Design review of a minibinder against a Sulfurimonadaceae transcriptional regulator

The target is a transcriptional regulator from Sulfurimonadaceae.

Target sequence: MRILIIEDDNKMRTMLCDALAPFYIVDALSSLEEAYAYIESFAYEALLLDRNLSGVDEGMEIIPKLKKLQPSCAVIIASAYGGVEERISGLSAGADDYLEKPYDLRELKMRIDALVHRYCPDIIEIDGLYIDIKLEQLHYEQQPLRLSKKEHDLLFFLAAHPDKILTRDDITNAIYNDPTSMSSNTIDVVISNIRKKLPINPIETLKGRGYALKNI

Starting binder sequence: MSEAERRVLDAFRLLRRHGTLEELEIYDDLYAYIVEDGGFSEDERARARRLRAAAEPVREALRRREERRRR

The two are predicted to dock like this:
């Protein structure tokens, strides 16, 4: 699961990135200007947007662009202001949730996980193949299937994004700790091995665009 | 141990020397919640348990420091 955080306070940004990194792939940025390139290059399950960047209430103009590019990306606005007008403004811009500062990281993680599950099914069935995303279990016609760790992580990454075409870079960044050291062919080999091991092929290749889970 | 876990351990070393109990609890409250909530995967709970174990000596050191300052 990959998340984008936009927070200009260096201490807060570092703490969010470090504390959440064991559970998400975290891109933590200090400005909206940087974020525009990231949302064009990477797929995100969630955005945490600090409304008051650099002490100024910056526009939420990134939200409509992100939702157009990535309709399933959940958006949480973090703000020191919790009034009704401010909440309505954020939700009218297309945000999915609003989180009043100071917030607890448990609350943040719970809201991220709840919103991501709303856009993803817990269970996917494709031609007798059963993918339980929450329990991370895979079986075919009630028989458990075994994949390598990389094969498992890749298949479940696709299953967590059923509406998305995911590039090789998206997949590499999601399942490898240091994707810059990886061969460009590594993902293709892992996908080929998944296709060989499973009784049915659950993965579509979209030439020139990437890979997607077959629609049910 | 992952690189993400190493980053947390490095943050804990800094907290031990220059931080507060309140700052440590921001991390450890999250990890305790993950360990105890049955909705998380065993991999996530195992990572959270390791991080909680690493936080314990830091918490003890910070608690002793804060108690000395109150005297």
């Amino acid at each position: 699961m990959r998340i984008l955080i936009i927070e200009d306070d260096n201490k807060m940004r570092t703490m969010l990135c470090d504390a959440l990194a064991p559970f998400y792939i975290v891109d933590a940025l200090s400005s909206l200007e940087e974020a525009y390139a990231y949302i064009e290059s990477f797929a995100y399950e969630a955005l945490l947007l600090d409304r008051n960047l650099s002490g100024v209430d910056e526009g939420m103009e990134i939200i409509p662009k992100l939702k157009k590019l990535q309709p399933s990306c959940a958006v949480i606005i973090a703000s020191a202001y919790g009034g009704v007008e401010e909440r309505i403004s954020g939700l009218s811009a297309g945000a999915d949730d609003y989180l009043e500062k100071p917030y607890d990281l448990r609350e943040l993680k719970m809201r991220i996980d709840a919103l991501v599950h709303r856009y993803c099914p817990d269970i996917i069935e494709i031609d007798g193949l059963y993918i339980d995303i929450k329990l991370e279990q895979l079986h075919y016609e009630q028989q458990p299937l075994r994949l390598s760790k990389k094969e498992h992580d890749l298949l479940f990454f696709l299953a967590a994004h059923p509406d998305k075409i995911l590039t090789r870079d998206d997949i590499t960044n999601a399942i490898y700790n240091d994707p810059t050291s990886m061969s460009s062919n590594t993902i293709d080999v892992v996908i080929s091995n998944i296709r060989k091991k499973l009784p049915i092929n659950p993965i579509e290749t979209l030439k020139g665009r990437g890979y997607a889970l077959k629609n049910i | 141990m992952s690189e993400a876990e190493r980053r947390v351990l490095d943050a804990f070393r800094l907290l031990r020397r220059h931080g507060t109990l309140e700052e440590l609890e921001i991390y450890d409250d999250l990890y305790a919640y993950i360990v105890e909530d049955g909705g998380f995967s065993e991999d996530e709970r195992a990572r959270a348990r390791r991080l909680r174990a690493a936080a314990e000596p830091v918490r003890e050191a910070l608690r002793r420091r804060e108690e000395r300052r109150r005297r």

All structures and substitution effects described here come from computational prediction, and none is measured.

1. Owing to E44→D in the binder, the predicted complex weakens sharply. In the starting design, E44 on helix 3 lies against target F23 and forms a salt bridge with target K109. With aspartate, the binder has no reliable placement. The charge is the same but the side chain is one methylene shorter, which suggests that this position needs reach as well as charge. The starting design remains the reference, the best design so far and the basis for the next trial.

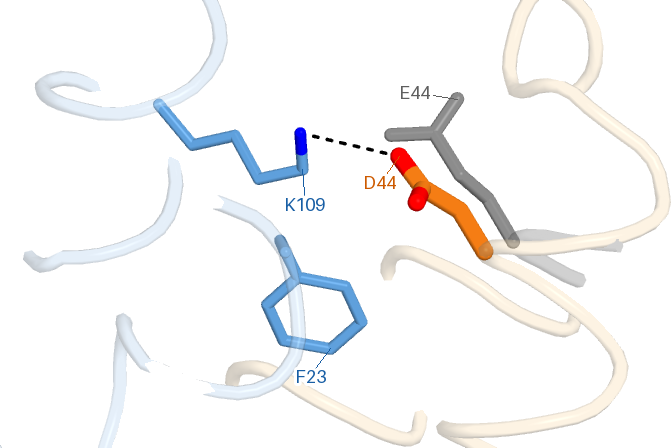
E44→D beside target F23 and K109, with the old side chain in gray, the new one in orange and target residues in blue. Only one of the repeated predictions is pictured each time, with dashes for its possible hydrogen bonds; the description keeps to bonds found in a majority of the models.

2. Following A4→G and R47→T, the binder is predicted to bind much more strongly. On helix 1, A4 rests against target A21 and P22, whereas glycine only grazes them and D18. On helix 3, R47 hydrogen bonds to the backbone of target P22, whereas threonine packs against target F23. Binder D29 also loses its contact with target R106, and binder E44 comes near the like-charged target D113. Smaller side chains may let the binder settle better around target P22 and F23, but neither substitution can be credited alone. Both carry forward in the new reference.

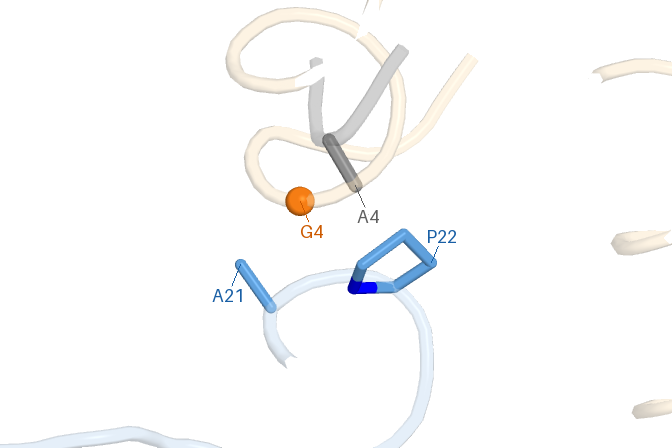
A4→G beside target A21 and P22.

3. In silico, the affinity of the variant with R7→F and A48→P falls far below that of the reference. R7 on helix 1 forms a salt bridge with target D18 and touches target A21, while A48 on helix 3 has no consistent target contact. The variant cannot be placed with confidence. Phenylalanine cannot keep the charge pair, and proline tends to disrupt a helix, so either could be responsible. Neither is kept.

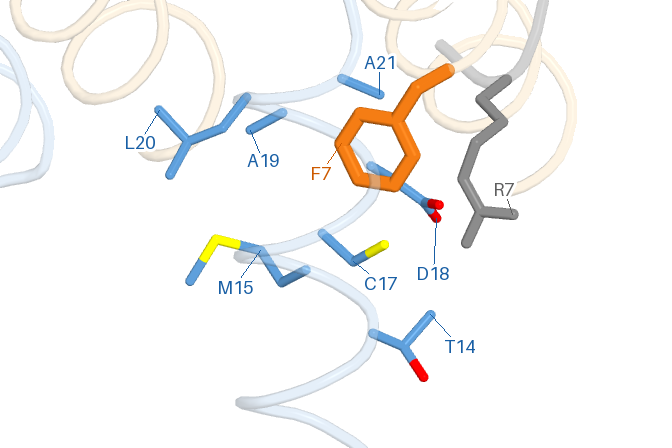
R7→F overlaid on the reference pose, near target residues including C17, D18 and A21.

4. For Y33→M, the computed verdict is that binding is stabilized. Y33 on helix 2 packs only against target R106. Methionine keeps that contact and also reaches target K109 and M110, while binder D29 regains its contact with target R106. A flexible, nonpolar chain probably fits between the target's methionine and the aliphatic stems of its basic residues better than a rigid ring does. This variant becomes the reference, now carrying G4, M33 and T47.

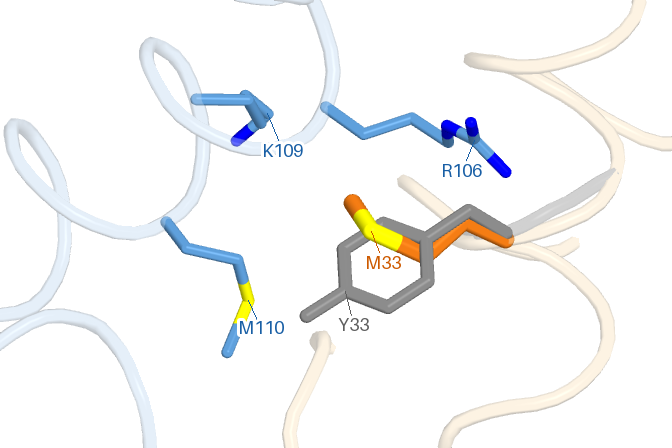
Y33→M with target R106, K109 and M110.

5. The expectation for E5→S is that it leaves binding about unchanged. At this helix 1 position, glutamate and serine alike only brush target P22. Binder R7 loses its packing against target A21, and binder A11 its packing against target D18, at no evident cost. The negative charge at position 5 therefore seems dispensable. With nothing gained, the reference keeps E5.

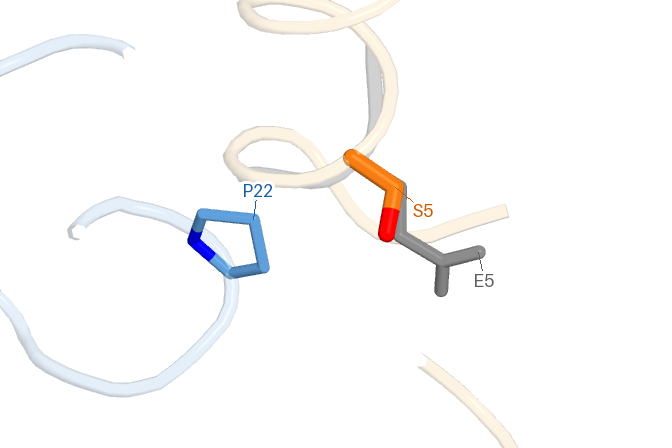
E5→S next to target P22.

6. What happens to predicted binding with R45→F is that it drops steeply. R45 on helix 3 sits near target K134, a pairing of like charges that would seem worth removing. Yet phenylalanine finds no lasting contact with the target, and the binder adopts a different pose. An exposed aromatic ring may favor another arrangement, although the contacts do not establish the cause. R45 stays.

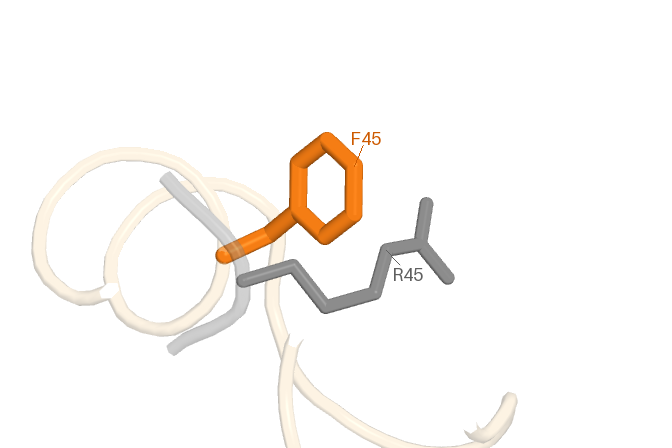
R45→F with the earlier binder overlaid on the variant's pose, and no target residue near enough to draw.

7. Owing to E5→K, the modelled complex becomes much weaker. E5 makes only glancing contact with target P22, but the lysine variant has no dependable pose. Since serine is tolerated here, loss of the acid is an unlikely explanation. The added positive charge or the longer side chain may be the problem, and the substitution is dropped.

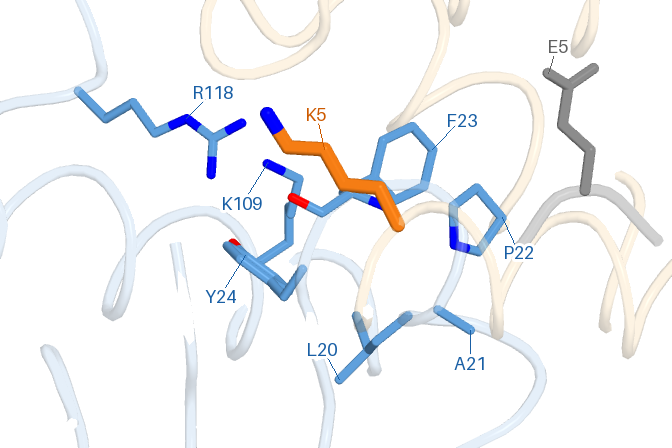
E5→K overlaid on the reference pose, with target residues including P22, F23, K109 and R118.

8. Following Y27→K, the binder is expected to bind far more weakly. Y27 on helix 2 lies across target M15, D18 and A19, and lysine retains only the A19 contact. Binder Y31 also loses its hydrogen bond to the backbone of target A19, and binder R7 no longer packs against target A21. The broad ring appears to cover this target helix, and support neighboring contacts, in a way that a narrow, charged chain cannot. Y27 is retained.

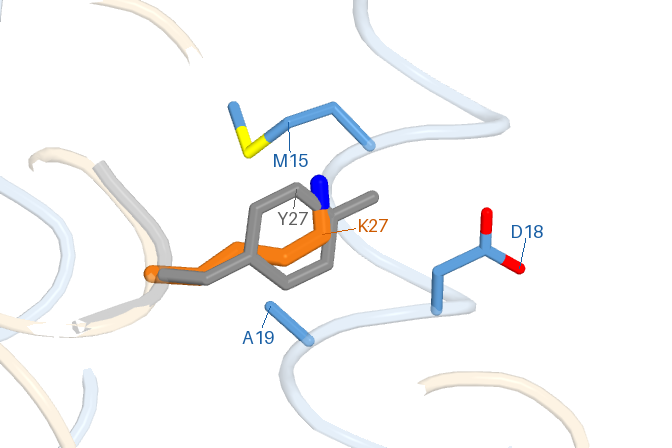
Y27→K against target M15, D18 and A19.

9. In silico, the T47→W variant's affinity declines greatly relative to the reference. T47 on helix 3 sits against target F23, and with tryptophan no convincing pose emerges. Both flexible arginine and compact threonine allow a modelled complex, so the rigid bulk of the indole is the likely difficulty. The reference keeps T47.

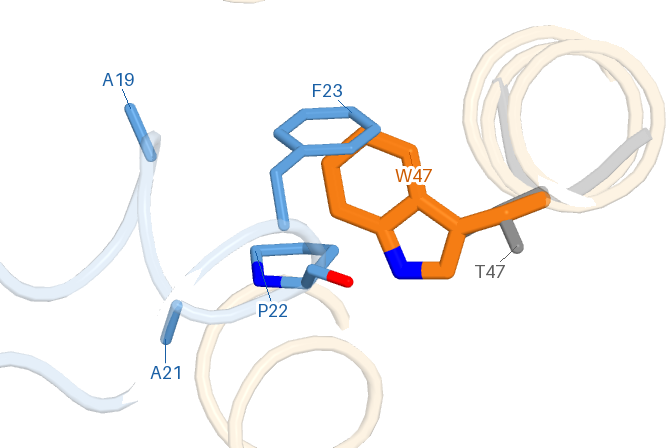
T47→W overlaid on the reference pose, beside target A19, A21, P22 and F23.

10. For E44→I, the predicted verdict is a large destabilization of binding. In the reference, E44 packs against target F23 and forms salt bridges with target K109 and R118, despite the nearby target D113. Isoleucine cannot form those bridges, and the variant's placement is uncertain. Together with the aspartate result, this suggests that the site needs both the charge and the length of glutamate, which stays.

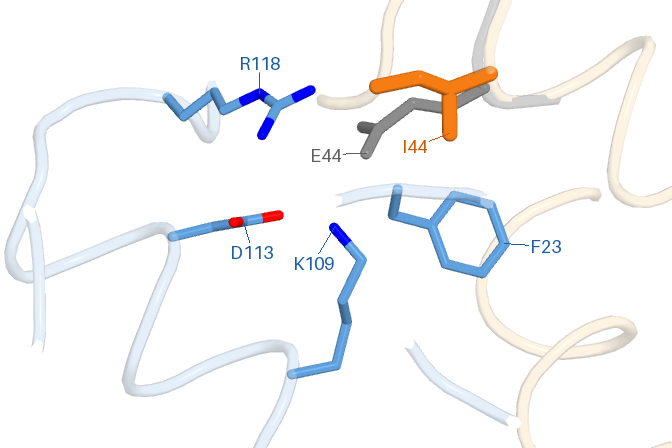
E44→I overlaid on the reference pose, among target F23, K109, D113 and R118.

11. The prediction for M33→I with G39→N is that binding weakens greatly. Isoleucine keeps the contact with target R106 but loses those that methionine makes with target K109 and M110. In the binder's loop, G39 forms a backbone-to-backbone hydrogen bond with target C120, whereas asparagine has no stable contact. Binder D37 loses its hydrogen bond to target Y119, and binder R7 and A11 lose packing against target A21 and D18, respectively. Shorter reach at 33 and reduced backbone freedom at 39 are both plausible causes. Neither substitution is kept.

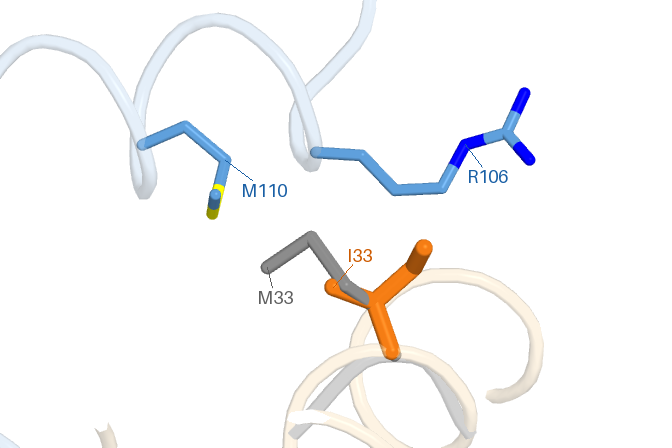
M33→I near target R106 and M110, with the earlier binder overlaid on the variant's pose.

12. With L30→Q and F40→L, computed binding goes down by a wide margin. L30 on helix 2 packs against target A19, L105 and K109, and F40 in the loop against target K109, M110 and Y119. The variant has no well-defined pose. Glutamine puts a polar amide into a largely nonpolar contact, and leucine offers less surface than phenylalanine, but their effects cannot be separated. The reference is unchanged.

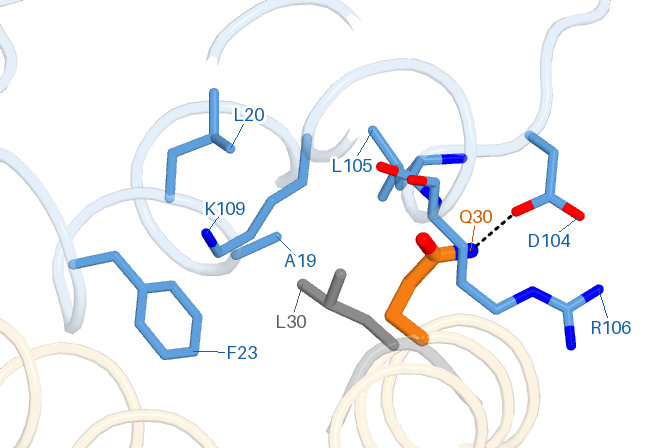
L30→Q among target residues including A19, F23, L105 and K109.

13. Owing to G4→Y, the complex is predicted to weaken severely. G4 on helix 1 only skims target A21 and P22. Tyrosine instead packs against target H117, with the binder in a different pose. There is probably too little room for a large ring in the original arrangement, and the new contact does not appear to compensate. G4 stays.

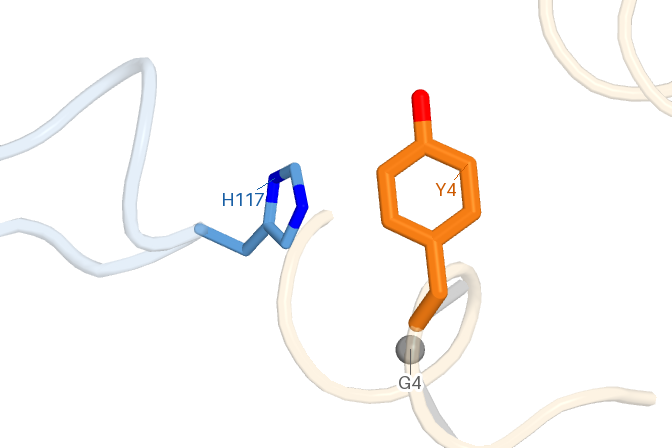
G4→Y beside target H117, with the earlier binder overlaid on the variant's pose.

14. Following E5→Q and E23→P, modelled binding is much weaker. E5 hardly reaches target P22, whereas E23 on helix 2 forms a salt bridge with target K11. No trustworthy pose remains. Proline removes that charge and may distort the helix, which makes it a natural suspect. However, position 5 is also sensitive to some replacements, so glutamine cannot be cleared. Both glutamates are retained.

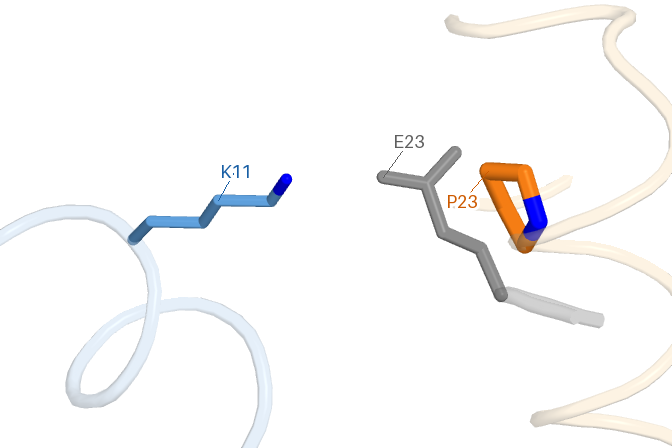
E23→P overlaid on the reference pose, next to target K11.

15. In silico, the variant with Y31→H and D37→S has far lower affinity than the reference. Y31 on helix 2 hydrogen bonds to the backbone of target A19 and packs against target F23. D37 in the loop both hydrogen bonds to and rests against target Y119. The variant's binding mode is unresolved. Both replacements are shorter and may fail to reach these partners, though the trial isolates neither. They are not carried forward.

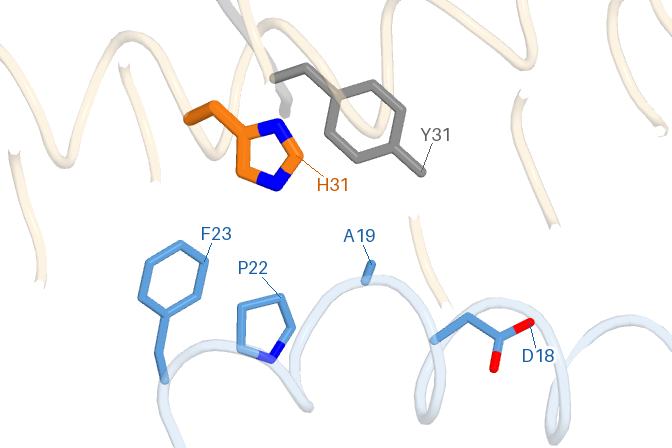
Y31→H with target D18, A19, P22 and F23.

16. For G4→V with Y31→L, the computed verdict is strongly destabilizing for binding. In the reference, G4 lightly touches target A21 and P22, while Y31 engages target F23 and the A19 backbone. The variant cannot be positioned reliably. Leucine is hydrophobic but lacks the hydroxyl for that hydrogen bond, and valine adds branched bulk where space seems limited. Either or both may account for the loss, and the reference stands.

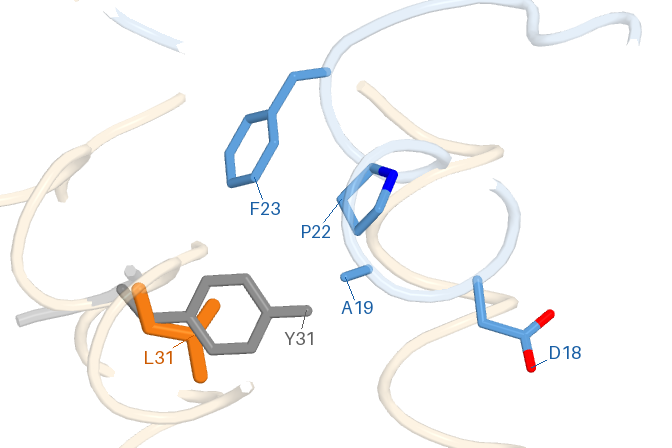
Y31→L overlaid on the reference pose, with target D18, A19, P22 and F23.

17. The expectation for E5→F is that it weakens binding substantially. The faint contact between E5 and target P22 gives way to a complex with no settled pose, and so slight a contact does not explain so large a loss. With serine tolerated and both lysine and phenylalanine disfavored, this position may prefer small polar or acidic side chains. E5 is kept.

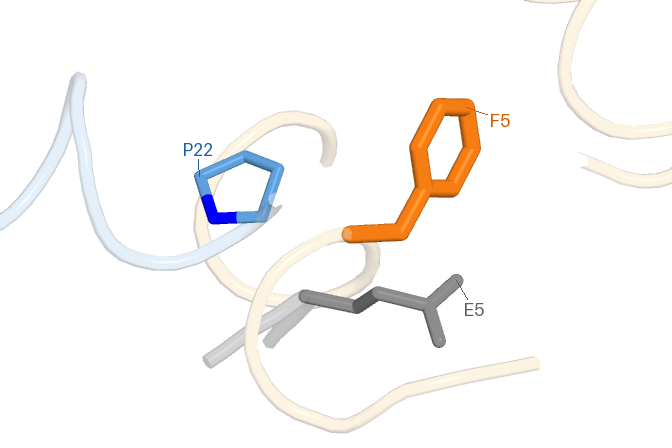
E5→F next to target P22.

The best design overall is the one from trial 4, which combines A4→G, Y33→M and R47→T. Its predicted binding is far better than that of the starting design, and its interface is modelled with confidence.

Final binder sequence: MSEGERRVLDAFRLLRRHGTLEELEIYDDLYAMIVEDGGFSEDERATARRLRAAAEPVREALRRREERRRR

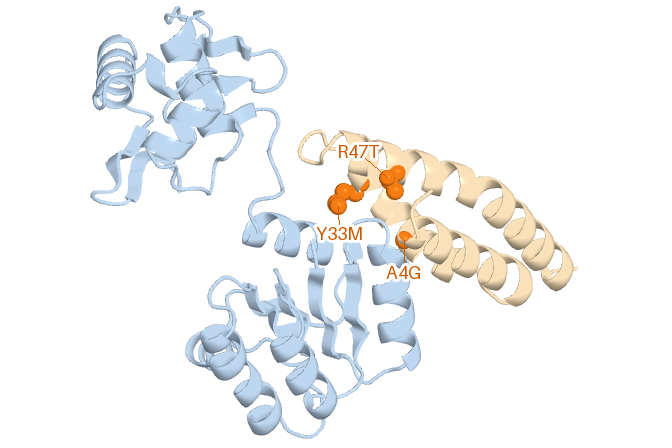
The whole final complex, with the target in pale blue, the binder in pale orange and the side chains that differ from the start as orange spheres.

The predictions favor a binder whose helix 2 lays nonpolar and aromatic side chains across target M15, A19, F23 and the stretch from L105 to M110. Single substitutions support tyrosine over lysine at binder position 27, and flexible methionine over tyrosine at 33. Binder I26, L30, Y31 and I34 complete this face, with Y31 adding a hydrogen bond to the target backbone. In the following loop, binder D37, G39 and F40 engage target Y119 and C120. The evidence for L30, Y31 and the loop comes from paired substitutions, and that for I26 and I34 from modelled contacts alone.

Among the charged positions, the clearest preference is for glutamate at binder position 44, long enough to pair with target K109 and R118. Binder R7 and E23 add salt bridges to target D18 and K11, although neither is tested alone. Near target A21, P22 and F23, the predictions favor small binder residues, with G4 and T47 beneficial as a pair.

They disfavor large rings at binder positions 4 and 47, a shorter or nonpolar side chain at 44, and possibly proline within the helices. Positions with little apparent role also call for care: lysine or phenylalanine at 5, and phenylalanine at 45, each cause a large predicted loss of binding.